# A nanobody against the active-site face of thioredoxin

The active-site face of thioredoxin poses an awkward chemical problem. It offers no deep cavity, only an exposed tryptophan, a shallow hydrophobic patch and a stretch of open backbone, with charged residues around the rim. A binder has to cover the greasy parts without stranding polar groups away from water. Here the target was a thioredoxin from Pancrustacea and the binder was a nanobody. All structures and binding outcomes below were predicted by computer, and none was measured.

Target sequence: MGAVRVINDDGQFHGEMSNAGTKLVVVDFTATWCGPCQRIAPVFEQLSVKYLNAVFLKVDVDKYAETAAGQGVSAMPTFIFYRNRTRLGLCQGADPSGLTHVRGFV

Starting nanobody: QVQLVESGGGLVQAGGSLRLSCAASGSIADAKATGWYRQAPGKQRELVAAISSKGFLAYADSVKGRFTLSRDNAKNTVYLQMNSLKPEDTAVYYCNVRYYVDYWGQGTQVTVSS

A model of the two together, with the target as the first chain:
Amino acid sequence: MGAVRVINDDGQFHGEMSNAGTKLVVVDFTATWCGPCQRIAPVFEQLSVKYLNAVFLKVDVDKYAETAAGQGVSAMPTFIFYRNRTRLGLCQGADPSGLTHVRGFV
Amino acid sequence: QVQLVESGGGLVQAGGSLRLSCAASGSIADAKATGWYRQAPGKQRELVAAISSKGFLAYADSVKGRFTLSRDNAKNTVYLQMNSLKPEDTAVYYCNVRYYVDYWGQGTQVTVSS
């Protein structure tokens, strides 16, 4: 029960970026085999319901490797923050403190 | 069936380094993920480091910056370079190759003394 949108194709990723307008977009680059990714996923879900004026996306790097590589992702989990299709910053790893940056960007 | 042969474990002082190797009897290039897990006494087995077939990496937060996973697909071998070792890294380290099912090595003991 969260507001996280799971990306189902590369076009959807770009569409979400275009449709966000001036909203913050936070993208969770993840994989099903990544234990640290699964451990932090509930925190990402909690943020998605707390910050309804931001867009939270989830991208499986194994299914969408070209999209992930195009955004500079090499390790999981990686969270990238965007506004107006411009990267504001990123955090890597399963440390919830990195995700507190959502408050500062909204 | 895939057999995994681990090597490189042992006893080392804190701050030291070890390099673990895992040779697979089958192709690791086709695996969904390949890497290392560890289990300390009384704890659950946890991911240390893994790499996907497409080269994406995952590390446990506790080892980031200290451990480096690499692979040689031609030799079907995965390596874990462990630097700046701490006593809390003491565990049995297991090689894992994941297809639809997991294949596991027998484990190699790493003991880090203070």
């Amino acid at each position: 029960m969260g507001a996280v949108r799971v990306i189902n194709d590369d076009g959807q990723f770009h569409g979400e970026m275009s449709n966000a307008g001036t909203k913050l977009v936070v993208v969770d680059f993840t994989a099903t085999w990544c234990g640290p990714c699964q451990r932090i996923a509930p925190v990402f879900e909690q943020l998605s319901v707390k910050y309804l004026n931001a867009v939270f996306l989830k991208v499986d790097v194994d299914k969408y490797a070209e999209t992930a590589a195009g955004q500079g992702v090499s390790a999981m989990p990686t969270f990238i923050f965007y506004r107006n299709r411009t990267r504001l910053g990123l955090c890597q790893g399963a440390d919830p403190s990195g995700l507190t940056h959502v408050r500062g960007f909204v | 069936q895939v057999q995994l042969v681990e090597s490189g474990g042992g006893l080392v002082q804190a701050g030291g380094s070890l390099r673990l190797s895992c040779a697979a009897s089958g192709s690791i290039a086709d695996a969904k993920a390949t890497g290392w897990y560890r289990q300390a006494p009384g704890k659950q087995r946890e991911l240390v480091a893994a790499i996907s077939s497409k080269g994406f990496l995952a590390y446990a937060d506790s080892v980031k910056g200290r451990f480096t996973l690499s692979r040689d697909n031609a030799k079907n071998t995965v390596y874990l370079q462990m630097n700046s070792l701490k006593p809390e890294d003491t565990a049995v380290y297991y090689c894992n190759v994941r297809y639809y099912v997991d294949y596991w090595g027998q484990g190699t003991q790493v003991t880090v003394s203070s």

Residues are numbered sequentially along each chain, without an antibody numbering scheme. In the starting model, the binder's K32, A33, A50, S52, A58 and R98 gathered around the target's W33, while the rest of CDR2 ran past the hydrophobic patch and the target's S74–M76 loop. Each step made one mutation in the current lead, and only improvements were carried forward.

## The hydrophobic patch and the rim of the site

The run began with F56→Y in CDR2, which made predicted affinity far lower. The phenylalanine had lain against the target's V61, A65, A68, V73, S74 and M76, and with tyrosine the model found no reliable way to dock the binder. The only addition was a hydroxyl, so the likely cause was a lack of room, or of a hydrogen-bond partner, at the tip of the ring.

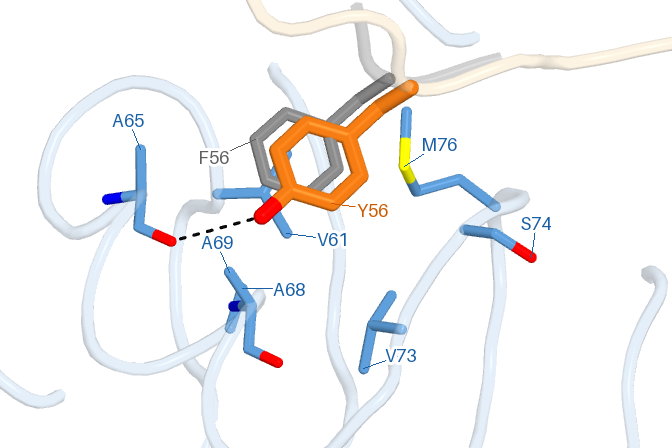
F56→Y beside the target's V61, A65, A68, V73 and M76, with the old side chain gray, the new one orange and target residues blue, as in the other close-ups. The close-ups each come from a single predicted structure, whose polar contacts are dashed; the description keeps to bonds found in a majority of the models.

With A33→F in CDR1, the nanobody was predicted to bind worse. The alanine's methyl group had touched the target's W33, whereas the variant settled into no convincing pose. Aromatic rings often pair well, but this one probably needed space that the tryptophan already occupied.

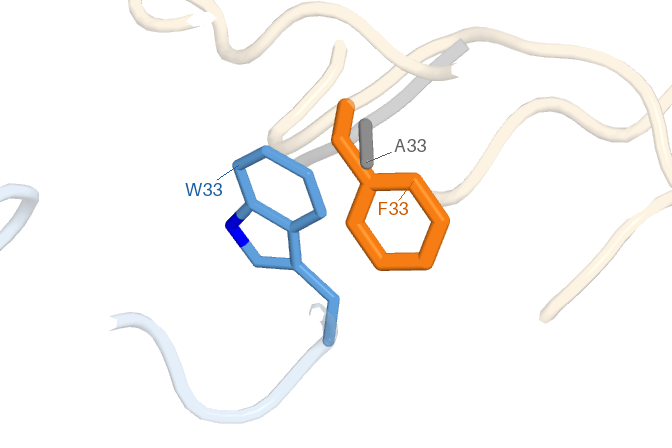
A33→F next to the target's W33.

K54→R left predicted affinity about the same. Both side chains rested on the target's A65, and arginine added a salt bridge to the target's E66. Water competes strongly for exposed ion pairs, which may be why the extra contact earned nothing. The lead kept its lysine.

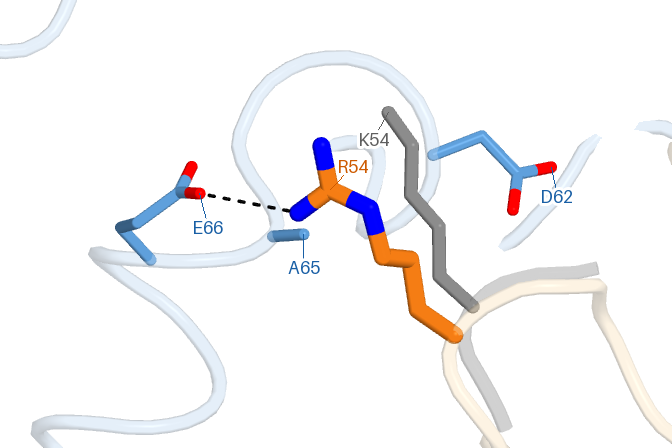
K54→R with the target's D62, A65 and E66.

The modelled interface deteriorated with A58→S. Alanine had fitted against the target's W33 and the active-site C34, but the serine variant could not be placed with confidence. Serine is only slightly larger, so this suggested a snug, nonpolar spot where even a hydroxyl was unwelcome.

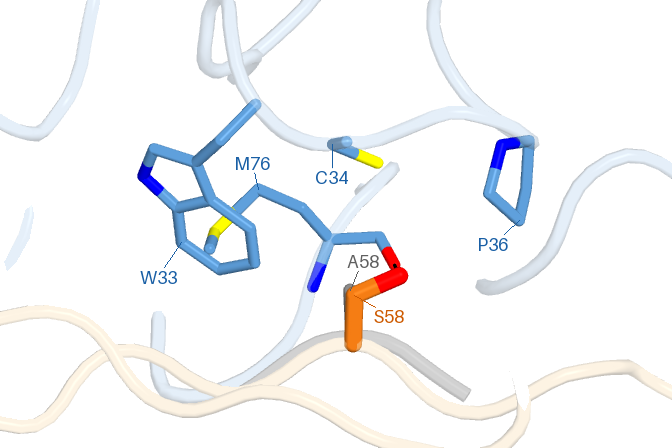
A58→S among the target's W33, C34, P36 and M76.

F56→G was expected to hurt binding badly. It removed the whole ring that had covered the patch from the target's V61 to M76, and no dependable pose remained. Losing that buried surface was the most obvious explanation, though glycine may also have loosened the loop.

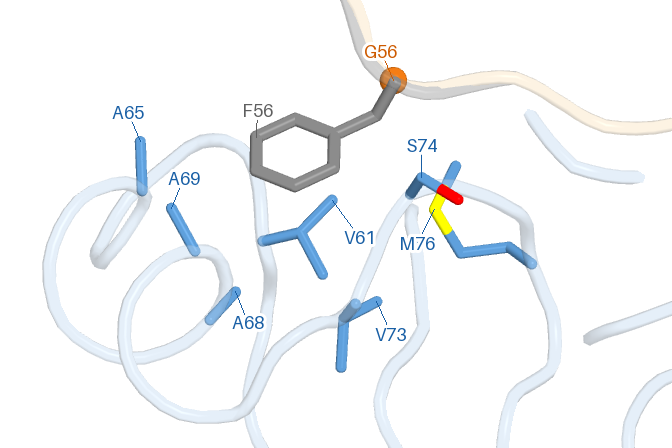
F56→G laid onto the lead's pose, with the target's V61, A65, A68, V73 and M76.

## CDR2 alongside the active-site loop

Y59→L made no real difference to the modelled interface. Tyrosine had only grazed the target's P36 and M76, and leucine did likewise. With so little contact, the shape of this side chain apparently mattered little, and tyrosine stayed.

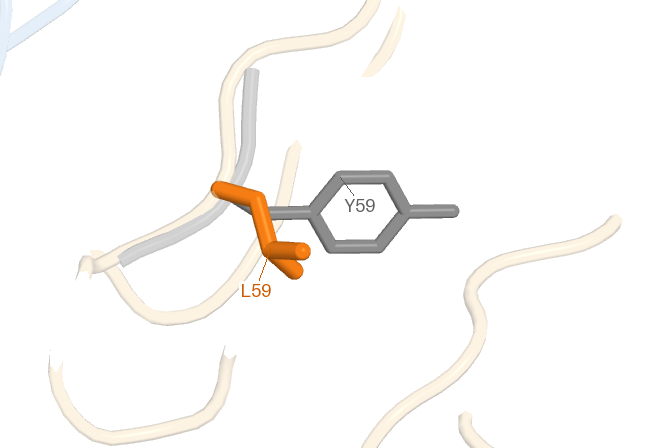
Y59→L, with no target residue near enough to be drawn.

Predicted affinity was much lower after A58→M. In place of alanine's close fit against the target's W33 and C34, there was no trustworthy bound arrangement. Methionine is nonpolar and flexible, so together with the serine result this pointed to a tight limit on size.

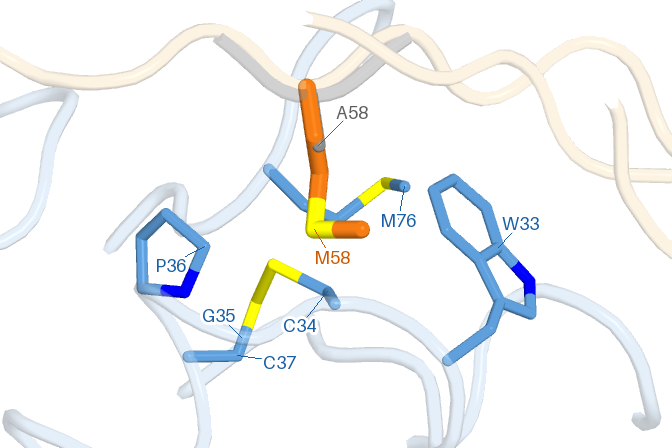
A58→M superimposed on the lead's pose, with the target's W33, C34, P36 and M76.

The S52→R variant was predicted to bind far worse. The small serine had sat against the target's W33, and with arginine the complex was no longer modelled with confidence. Although the target's acidic D62 lay nearby, a long, charged side chain probably could not fit between the tryptophan and its neighbours.

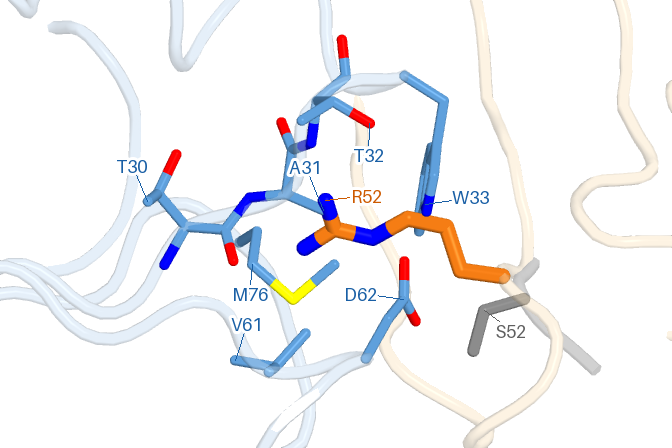
S52→R laid onto the lead's pose, with the target's T32, W33, V61 and D62.

## The flanks of CDR3 and CDR1

In CDR3, V101→T left the modelled interface essentially unchanged. Neither residue made a persistent contact with the target. The two are similar in shape, and a change of polarity away from the interface had little to act on. Valine was retained.

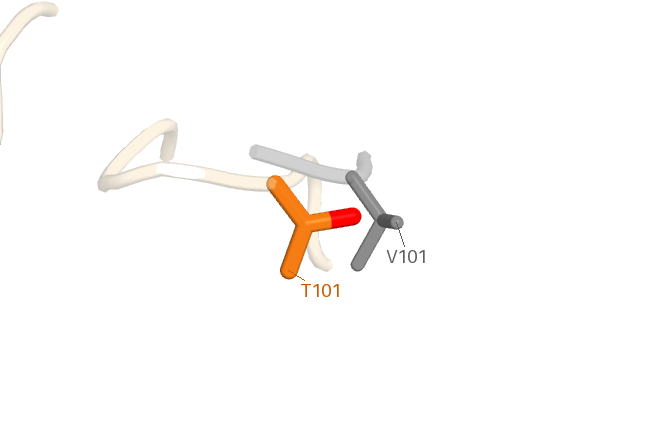
V101→T, with no target residue within drawing range.

T34→P in CDR1 gave higher predicted affinity and became the current lead. Neither threonine nor proline touched the target consistently, so the contacts did not explain the gain. Proline restricts the backbone and might have steadied the adjacent A33 against the target's tryptophan, but that was only a conjecture.

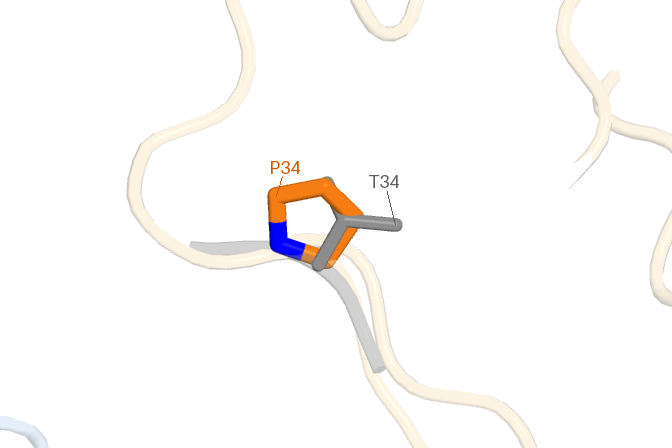
T34→P, shown without target residues because none lay close enough.

## CDR2 against the target's D62 and S74–M76 loop

The modelled interface improved with S52→N, which joined P34 in the lead. Asparagine kept serine's contact with the target's W33 and added a hydrogen bond to the target's D62. The binder's K32 also regained a hydrogen bond to the target's T32, seen earlier in the starting model. The amide seemed long enough to reach the carboxylate, yet compact enough to avoid the crowding suspected for arginine.

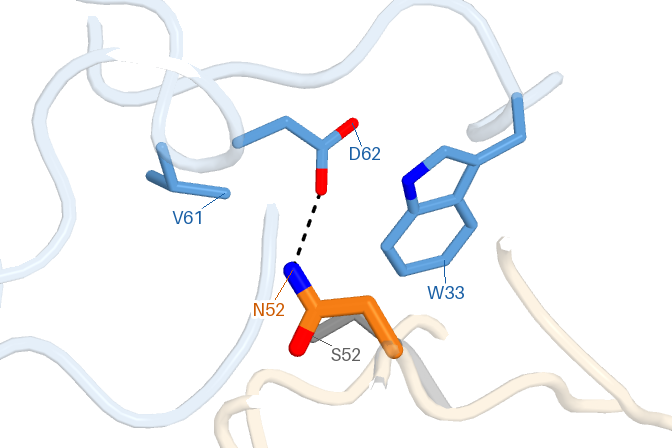
S52→N with the target's W33, V61 and D62.

L57→Y was predicted to bind better and was carried forward as well. The main chain at this position hydrogen-bonded to the backbone of the target's S74 and M76 both before and after. Leucine's side chain had touched the target's A75, while tyrosine's covered both S74 and A75. Elsewhere, the binder's A58 lost contact with the target's W33, and the binder's D61 lost a hydrogen bond to the backbone of the target's A94. A broad ring lying over the paired backbones, perhaps shielding them from water, plausibly outweighed those losses.

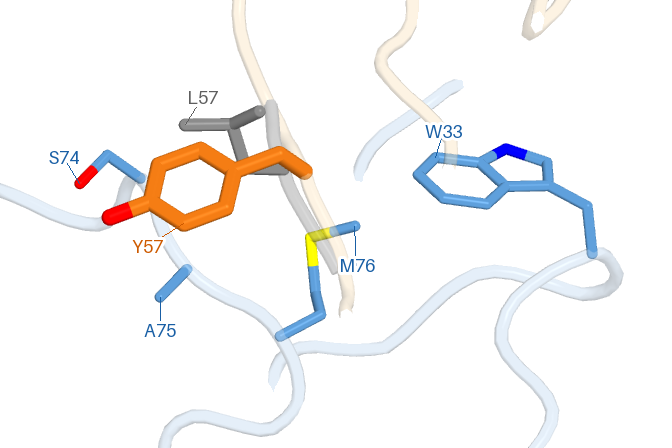
L57→Y beside the target's W33, S74, A75 and M76.

Against this lead, Y57→A brought far lower predicted affinity. The backbone hydrogen bonds survived, but the side-chain packing on the target's S74 and A75 disappeared. The binder's L47 also came away from the target's C34, although its A58 touched the target's W33 again. Backbone pairing evidently did not account for all that this position contributed.

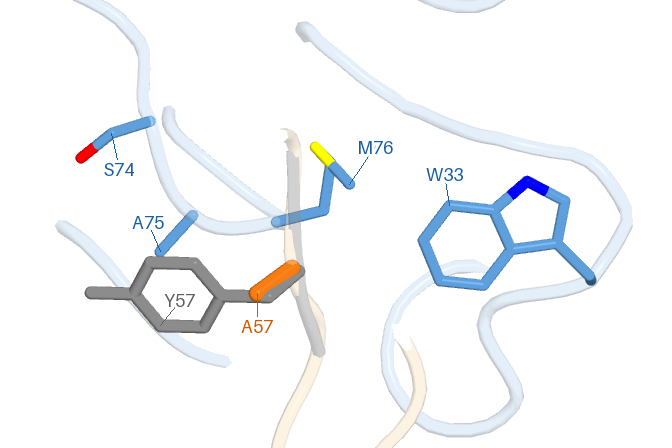
Y57→A with the target's W33, S74, A75 and M76.

Y57→E was expected to hurt binding. Again the backbone bonds held, the packing on the target's S74 and A75 was lost, and the binder's A58 returned to the target's W33. The predicted drop was smaller than with alanine, possibly because glutamate's longer chain still gave a little cover. Its charge found no partner, and tyrosine remained in the lead.

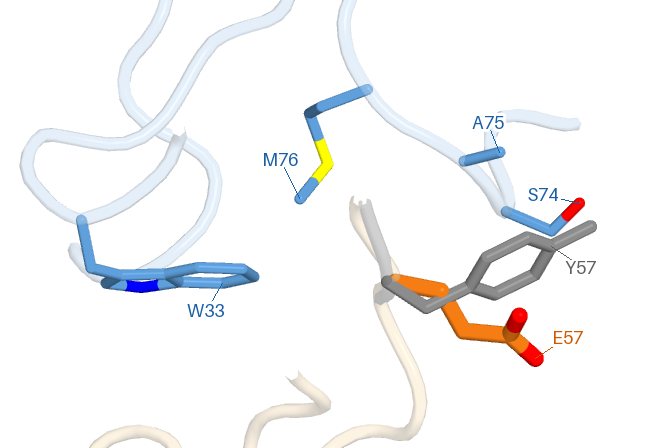
Y57→E near the target's W33, S74, A75 and M76.

## Beside the tryptophan and over the patch

With A50→L, the modelled interface deteriorated sharply. Alanine had pressed directly on the target's W33, and the leucine variant yielded no credible complex. As at binder position 33, the small side chain probably served to leave room for the indole ring.

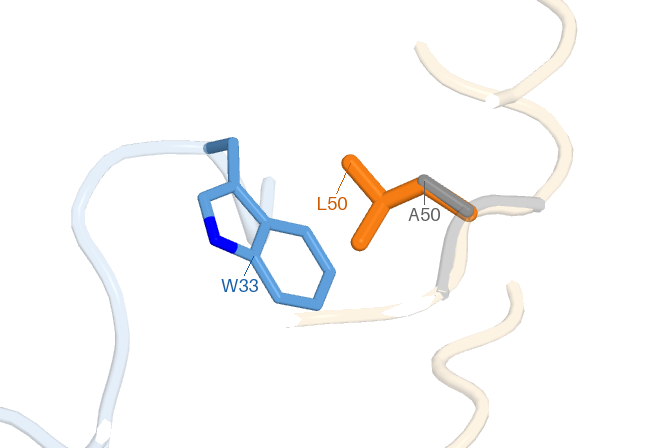
A50→L overlaid on the lead's pose, next to the target's W33.

A58→L was likewise predicted to bind much worse. In the current lead, the alanine rested on the target's C34, and with leucine the docking became uncertain. Serine, methionine and leucine had now all fared worse than alanine, with the bulkier ones costing most, as would be expected of a cramped site.

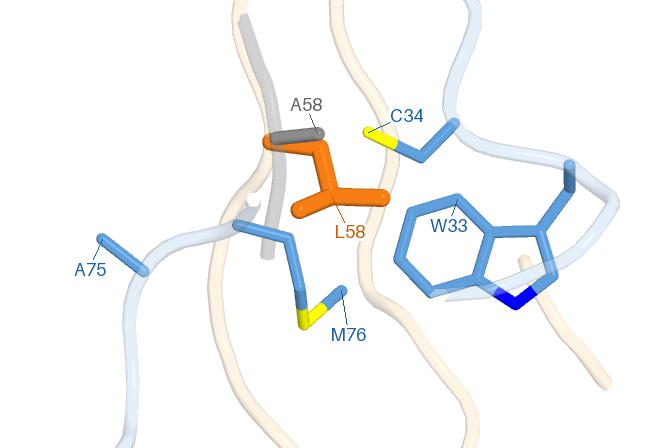
A58→L placed on the lead's pose, with the target's W33, C34, A75 and M76.

F56→V sent predicted affinity far lower. In this lead, the phenylalanine reached the target's V61, A65, A68, A69, V73, S74 and M76, while valine touched only V61 and M76. The binder still docked, but the short, branched side chain apparently left most of the patch uncovered.

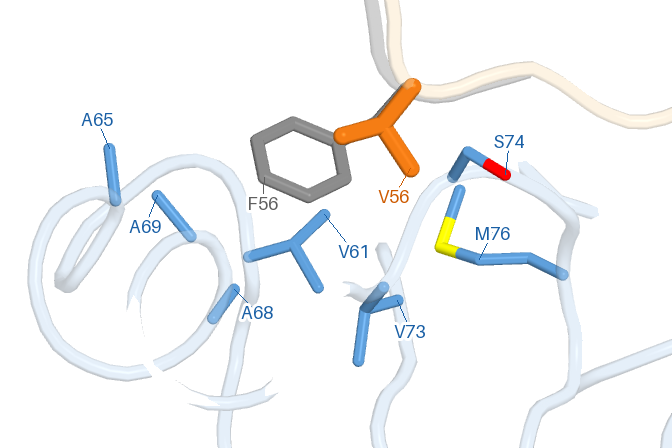
F56→V with the target's V61, A65, A68, A69, V73, S74 and M76.

Next door, G55→P was expected to hurt binding severely. Glycine had only brushed the target's S74, yet the proline variant had no well-defined pose, so a lost contact could hardly explain the result. Glycine permits turn conformations that proline cannot adopt, and the mutation probably distorted the loop that presented the binder's F56 and Y57.

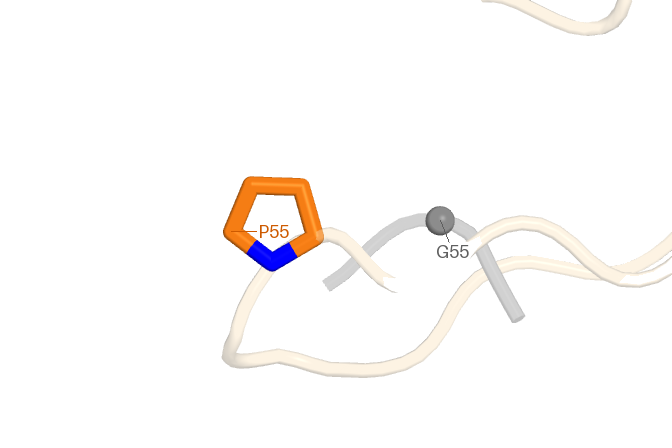
G55→P, with no target residue sufficiently close to be shown.

For F56→L, predicted affinity was far lower. Like valine, leucine kept the target's V61 and M76 but lost A65, A68, A69, V73 and S74. The binder's A58 regained the target's W33, which did not compensate. Hydrophobicity alone seemed insufficient here: the patch appeared to need the reach and flatness of a phenyl ring, without tyrosine's hydroxyl.

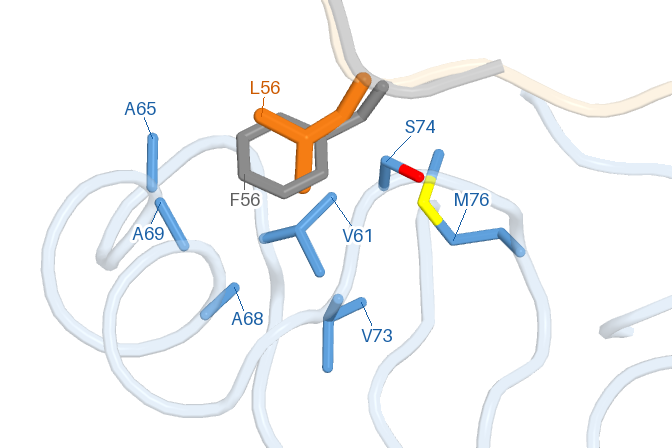
F56→L with the target's V61, A65, A68, A69, V73, S74 and M76.

## The interface as a whole

The best design carried T34→P/S52→N/L57→Y and was predicted to bind far better than the starting nanobody, although confidence in its modelled interface was only moderate.

Final nanobody: QVQLVESGGGLVQAGGSLRLSCAASGSIADAKAPGWYRQAPGKQRELVAAINSKGFYAYADSVKGRFTLSRDNAKNTVYLQMNSLKPEDTAVYYCNVRYYVDYWGQGTQVTVSS

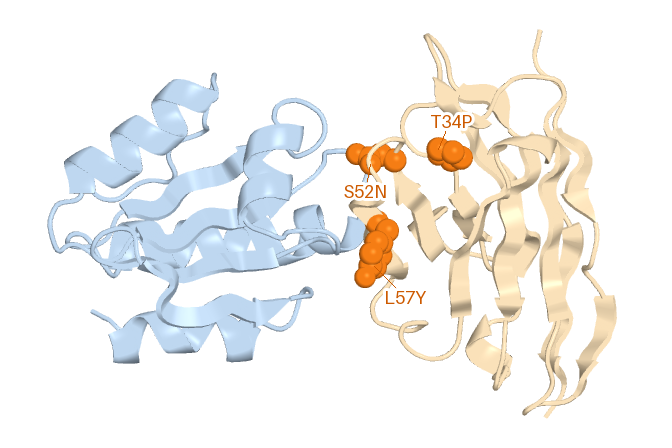
The final complex, with the target pale blue, the binder pale orange and the side chains that differ from the start as orange spheres.

CDR2 carried most of this interface. From the framework, the binder's L47 lay on the target's C34 and the binder's D61 formed a salt bridge with the target's R39, but neither position was mutated.

The predictions favored phenylalanine at binder position 56, spanning the hydrophobic patch; smaller side chains and tyrosine all did far worse. At binder position 57 they favored backbone pairing with the target's S74 and M76, covered by a broad side chain, with tyrosine the best of those tried. Around the target's W33 and C34 they favored alanines at binder positions 33, 50 and 58, along with a compact asparagine at 52 that could hydrogen-bond to the target's D62. They also preferred the binder's G55 and P34, perhaps for their effects on loop shape, and were indifferent to the mutations tried at binder positions 54, 59 and 101.

What the predictions argued against was extra bulk beside the target's tryptophan and cysteine, an added hydroxyl at binder position 56 or 58, a tiny or acidic side chain at 57, and proline in the turn at 55.